The target was an EthD family reductase from Actinomycetes, or possibly one domain of that protein.

Target sequence: MPKIIAMFKFRDDKPYEECREHWKTVHSEVVTRSLPECRRYIQNVGVRVRSKAWEYDGVAELWFDDMDAIRRSFEGSRADELRADELNFADMSSSTWMIVNENEVFPGPGTAGTSA

The binder was a miniprotein of 75 residues.

Starting design: MTDIEILFSAVAATVELMKQGEFDRAEEYARKAGEVLPDYKASFRQGIKKKFIFRIPDGDDEIYERFERVVRAIQ

The predicted pose of the binder on its target:
Amino acid sequence: MPKIIAMFKFRDDKPYEECREHWKTVHSEVVTRSLPECRRYIQNVGVRVRSKAWEYDGVAELWFDDMDAIRRSFEGSRADELRADELNFADMSSSTWMIVNENEVFPGPGTAGTSA
Amino acid sequence: MTDIEILFSAVAATVELMKQGEFDRAEEYARKAGEVLPDYKASFRQGIKKKFIFRIPDGDDEIYERFERVVRAIQ
Repeated sequence: MPKIIAMFKFRDDKPYEECREHWKTVHSEVVTRSLPECRRYIQNVGVRVRSKAWEYDGVAELWFDDMDAIRRSFEGSRADELRADELNFADMSSSTWMIVNENEVFPGPGTAGTSA
Repeated sequence: MTDIEILFSAVAATVELMKQGEFDRAEEYARKAGEVLPDYKASFRQGIKKKFIFRIPDGDDEIYERFERVVRAIQ
């Protein structure tokens, strides 16, 4: 099951809290309706620590059934709304992405074995 | 017509030229559109990449290089 990892900084011409809230709420709804083939969507926000300035503010993870599902999701016009909404919170010159295959070395505490 | 609507029309037009094999025309169009949309160059490049990358046959270095020239024209 392939996954897209996307990394970006928030726009520097808007308050951090405004960009974070837009991503969490508005953009979440845009992704949901624009990417119906996406099986799981996780938003990761950098945890602030004194001694480290992260190079990115946000990291998105999006899971799909296969490479064809990714192609269908982004090749057409359906993803145009998603990309337009990214402009409301993300610095697109900082944005990068890759498609990965996971190698699960051991299951996490909250995903495997949750069924009784 | 908003700048965002112009952006996605330019993405679509650039991608259509590449689909037709008109890479030199796509390159020139993309360069000019990028100059009209200076604040959206990164989004323009990403839009073209996401819409066209899966049409490049594996191992076709010529098509890949021509595609990359179109993307690089957006400065």

The site combined a hydrophobic patch (M67, I70, F74, W97 and I99), a charged helical stretch (E75, D80, R83 and E86) leading to L87, and a loop carrying M92, S93 and S95. The binder approached it mainly with its third helix, assisted by its first. Every structure and effect on binding described here was computed, not measured. Each mutant was compared with the template, the best design up to that point.

F54M, in the binder's third helix, gave a poorer predicted binder. The phenylalanine had rested against target M67, I70, R71 and I99, whereas the mutant could not be placed reliably. Methionine is also hydrophobic, but its flexible chain may have filled this patch less well than a broad, rigid ring.

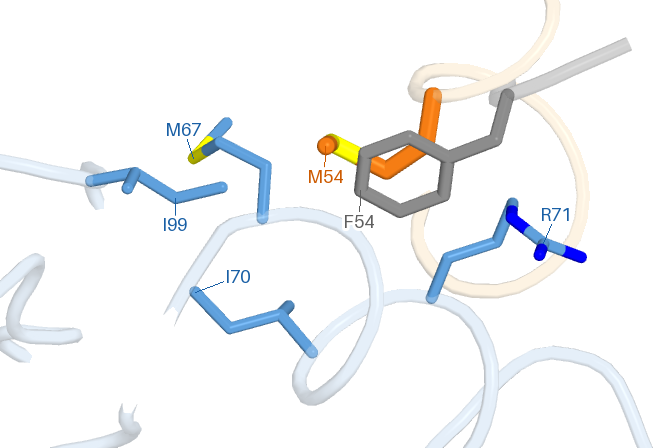
F54M beside target M67, I70, R71 and I99, with the old side chain in gray, the new one in orange and target residues in blue. The close-ups each come from a single predicted structure, whose polar contacts are dashed; some don't hold up in repeat predictions, and the text doesn't count them.

The predicted effect of K50T, in the same helix, was strongly negative. The lysine had lain against target W97, and without it the binding mode became uncertain. Threonine probably lacked the reach, and it also gave up the positive charge.

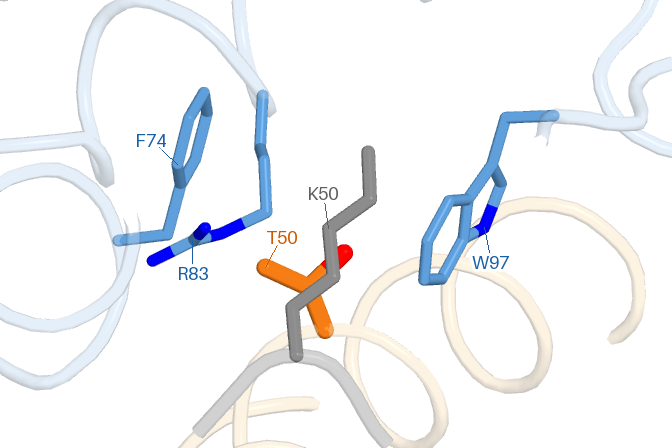
K50T with target F74, R83 and W97.

Q46N, a turn earlier, produced a much poorer predicted binder. The glutamine had hydrogen-bonded to the backbone of target S95, and no dependable complex emerged with asparagine. The same amide on a chain one carbon shorter may have fallen short of its partner.

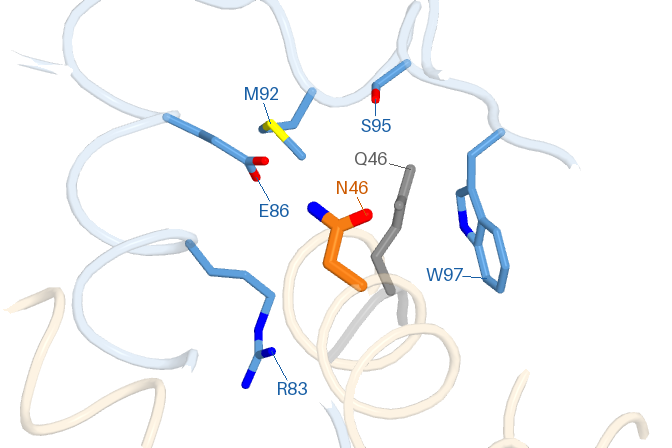
Q46N laid onto the template's pose, with target R83, E86, M92, S95 and W97.

In the first helix, F8Y had a large negative predicted effect. The phenylalanine had contacted target D80, R83 and A84, but the mutant's position was left in doubt. The added hydroxyl may have made the side chain too long for this space.

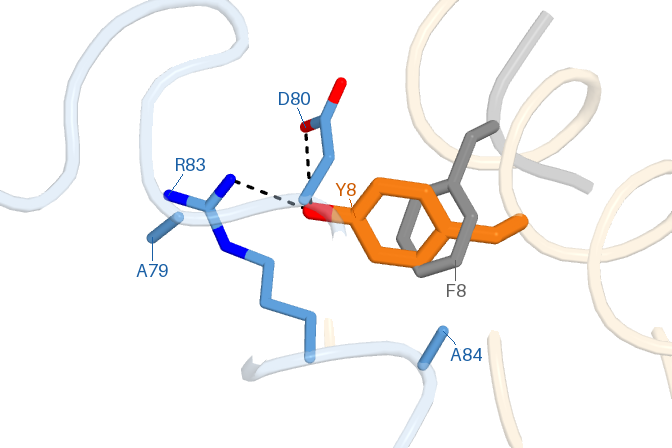
F8Y with target A79, D80, R83 and A84.

A42G made a better predicted binder and became the template. The alanine, in the third helix, had pressed against target M92 and S93, which glycine only grazed. Binder S43 now met M92, although binder K51 lost its hydrogen bond to the E75 backbone. Removing the methyl group perhaps let the helix settle differently against the loop.

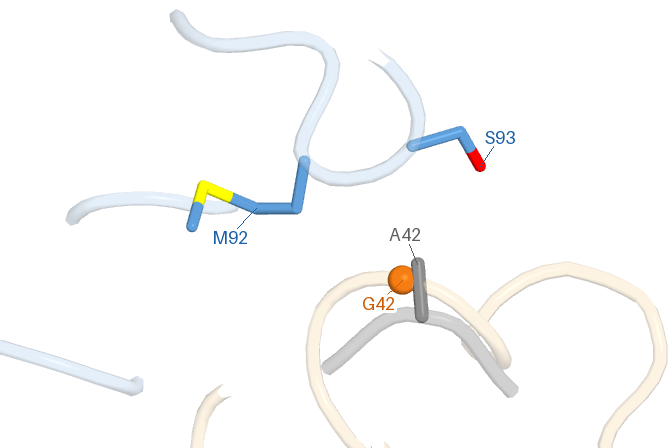
A42G with target M92 and S93.

With R55P, the predicted effect was strongly negative. The arginine had formed a salt bridge with target E75 in the starting design but hardly reached it in this template. The mutant's lack of a credible binding mode was therefore more plausibly due to proline distorting the third helix next to F54.

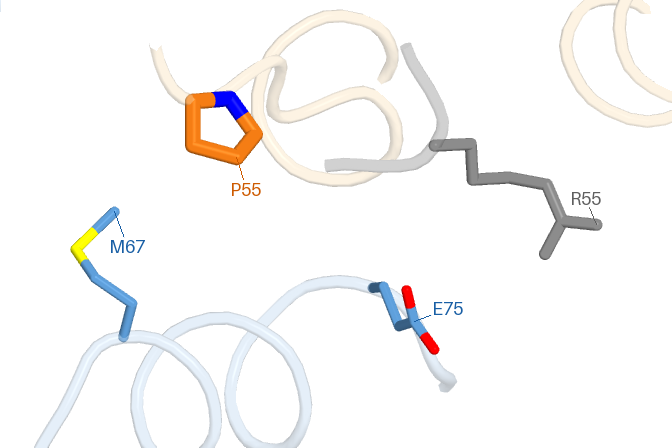
R55P laid onto the template's pose, with target M67 and E75.

K51A was a far poorer predicted binder. This third-helix lysine had leaned on target E75, hydrogen-bonded to the G76 backbone and formed a salt bridge with D80, despite the nearby positive charge of R83. Alanine could supply neither polar interaction, which probably explained why no reliable complex was found.

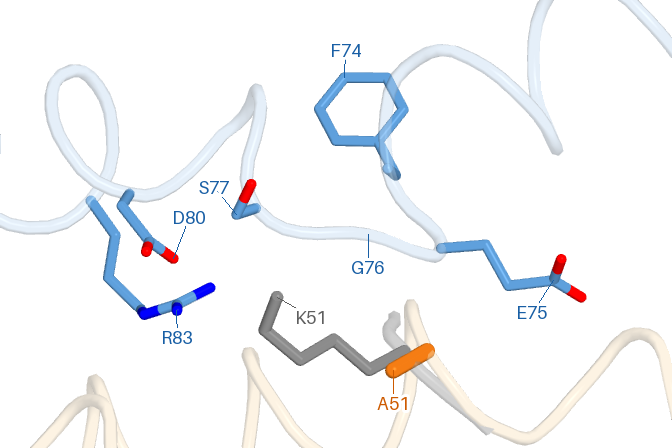
K51A with target F74, E75, G76, S77, D80 and R83.

For Y40A, in a binder loop, the predicted effect was negative. Alanine still touched target L87, as tyrosine had, but binder I4 shifted from L87 to A84 and binder S43 left M92. The large ring may have helped to seat this end of the interface.

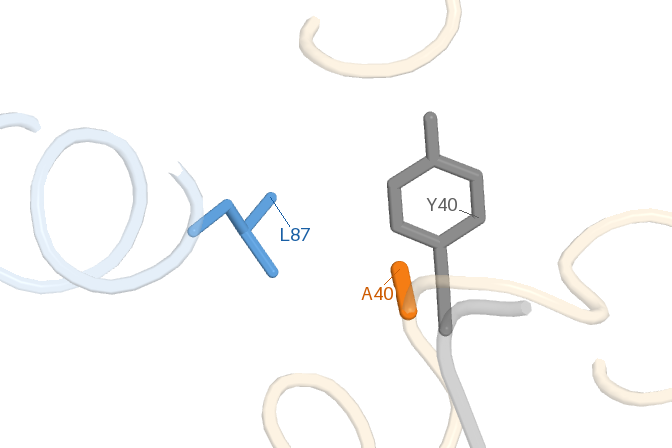
Y40A with target L87.

K51R also yielded a much poorer predicted binder. Although the charge was conserved, the mutant could not be positioned with confidence. The broad guanidinium group may not have fitted where lysine's compact tip met target G76 and D80, close to R83.

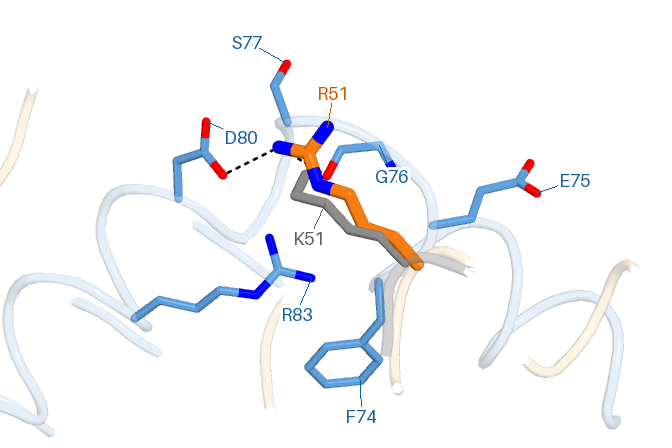
K51R with target F74, E75, G76, S77, D80 and R83.

The predicted effect of G47Q, in the third helix, was large and negative. Glycine had made only glancing contact with target R83, and glutamine left the complex poorly defined. The absence of a side chain probably allowed the helix to approach closely.

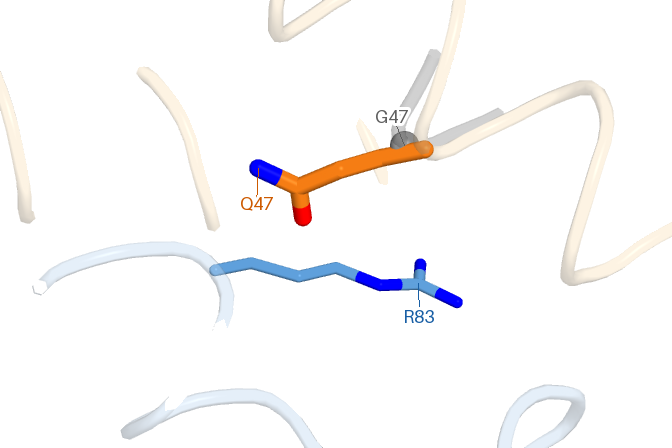
G47Q with target R83.

K50R gave a better predicted binder and was carried forward alongside A42G. In the template, lysine had contacted target F74 and W97. Arginine kept F74, left W97 and formed a salt bridge with E86, which its longer reach presumably made possible. Binder S43 gained a backbone hydrogen bond to target R83 and a contact with L87, and binder R45 hydrogen-bonded to S93, while binder I4 lost L87.

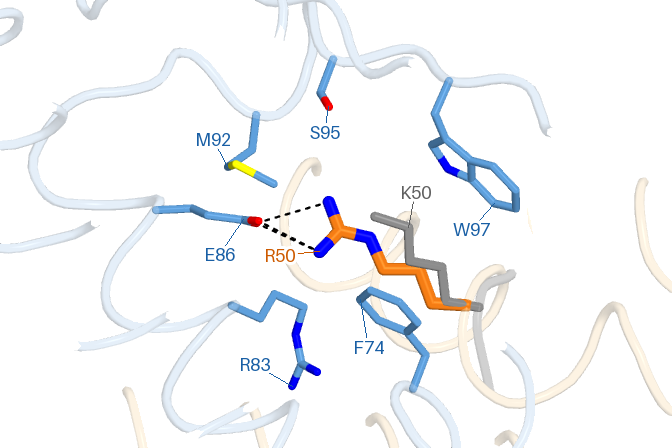
K50R with target F74, R83, E86, M92, S95 and W97.

Reversing a charge with K51E had a strongly negative predicted effect. Glutamate still touched target E75 and bonded to the G76 backbone, but the D80 salt bridge and a hydrogen bond to the E75 backbone, present again in this template, were lost. Binder S43 also parted from R83 and L87. Removing the like charge beside R83 apparently could not offset placing an acid near E75 and D80.

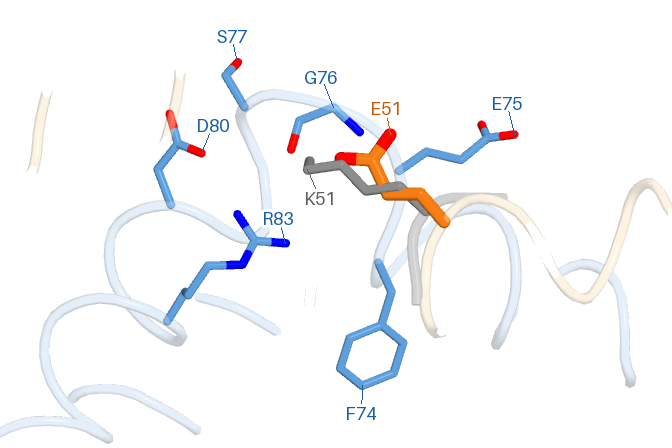
K51E with target F74, E75, G76, S77, D80 and R83.

R50H was a far poorer predicted binder. Histidine contacted and hydrogen-bonded to target R83 and W97, and binder F8 gained contact with R83, but arginine's links to F74 and E86 disappeared. So did those of binder S43 to R83 and L87, and of binder R45 to S93. Like threonine, histidine was probably too short and too weakly charged for this position.

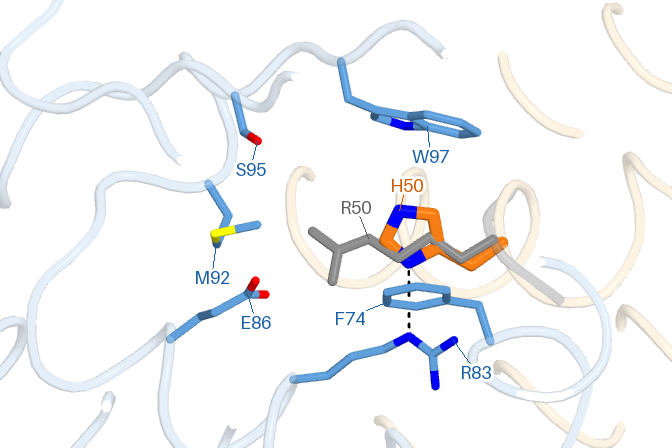
R50H with target F74, R83, E86, M92, S95 and W97.

The predicted effect of F8N was positive, and the mutation joined the template. Phenylalanine had lain against target D80 and A84, whereas asparagine stayed on D80 and hydrogen-bonded to R83. Binder R50 gained contact with W97, though S43 lost its backbone bond to R83. A small amide seemed to suit this charged surface. The earlier tyrosine result, on a different template, suggested that a polar group on a bulky ring would not serve.

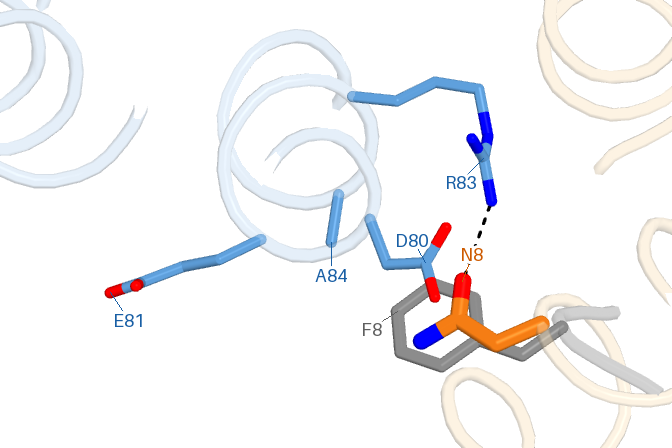
F8N with target D80, E81, R83 and A84.

F54V resulted in a poorer predicted binder. Valine retained target M67 and R71 but no longer reached I70 or I99. Binder K51 lost its E75 contact and D80 salt bridge, and binder S43 left L87. New contacts from binder L7, Q46 and K51 to target R83, S95 and the F74 backbone, respectively, apparently did not compensate. As with methionine, hydrophobicity alone seemed insufficient.

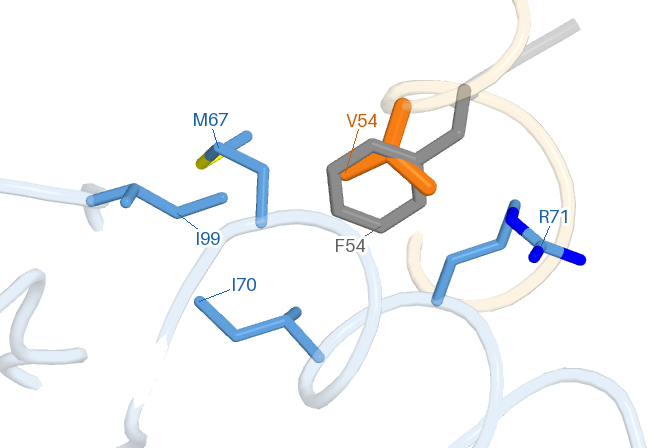
F54V with target M67, I70, R71 and I99.

S43Q, in the third helix, had a large negative predicted effect. Glutamine kept serine's contacts with target L87 and M92 and added R83, while binder R45 lost its hydrogen bond to S93. Crowding was a possibility, but the contacts did not account for the size of the effect.

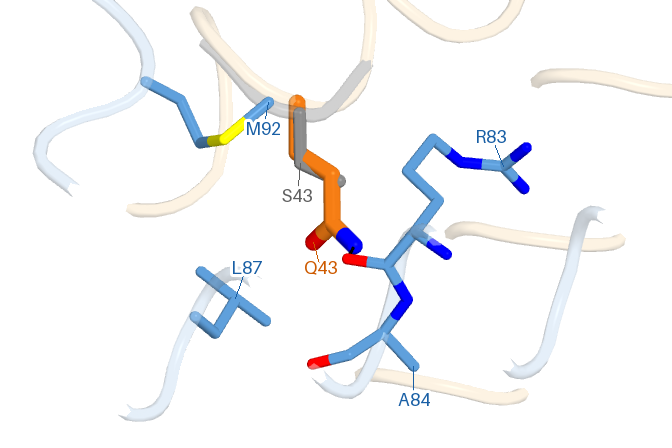
S43Q with target R83, A84, L87 and M92.

V11H, in the first helix, made a much poorer predicted binder. Valine and histidine both rested on target R83, so the contacts offered no explanation.

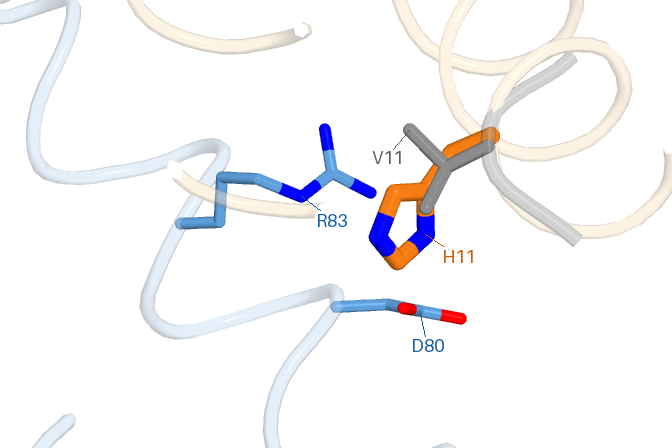
V11H with target D80 and R83.

The best design combined A42G, K50R and F8N. It was a far better predicted binder than the starting design, and its interface was modelled with confidence.

Final design: MTDIEILNSAVAATVELMKQGEFDRAEEYARKAGEVLPDYKGSFRQGIKRKFIFRIPDGDDEIYERFERVVRAIQ

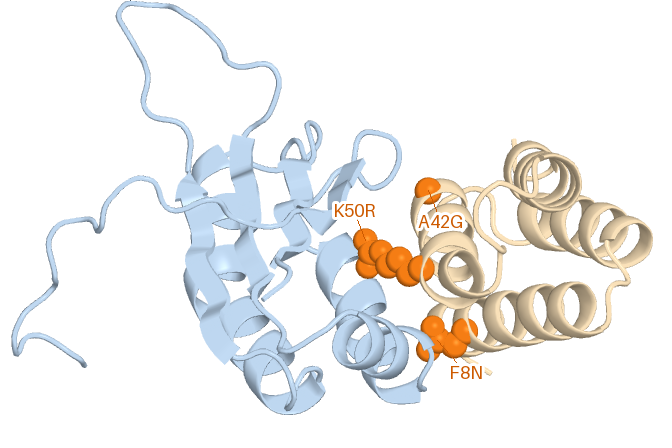
The final complex, with the target in pale blue, the binder in pale orange and the side chains that differ from the start as orange spheres.

The predictions favored an interface carried by the binder's third helix. Position 54 needed a broad aromatic ring against target M67, I70, R71 and I99. Position 51 needed lysine for D80 and the backbone of E75 and G76, and even arginine was no substitute. Position 50 called for a long positive side chain, preferably arginine, spanning F74, W97 and E86, and position 46 for glutamine long enough to reach the S95 backbone. Between these anchors, small residues were preferred: glycine at 42 and 47, and serine at 43. At the edges, the predictions favored asparagine at 8 and valine at 11 beside target R83, and tyrosine at 40 against L87. They disfavored shortened anchors, added bulk near R83, an acid facing D80, and proline at 55 in the binding helix.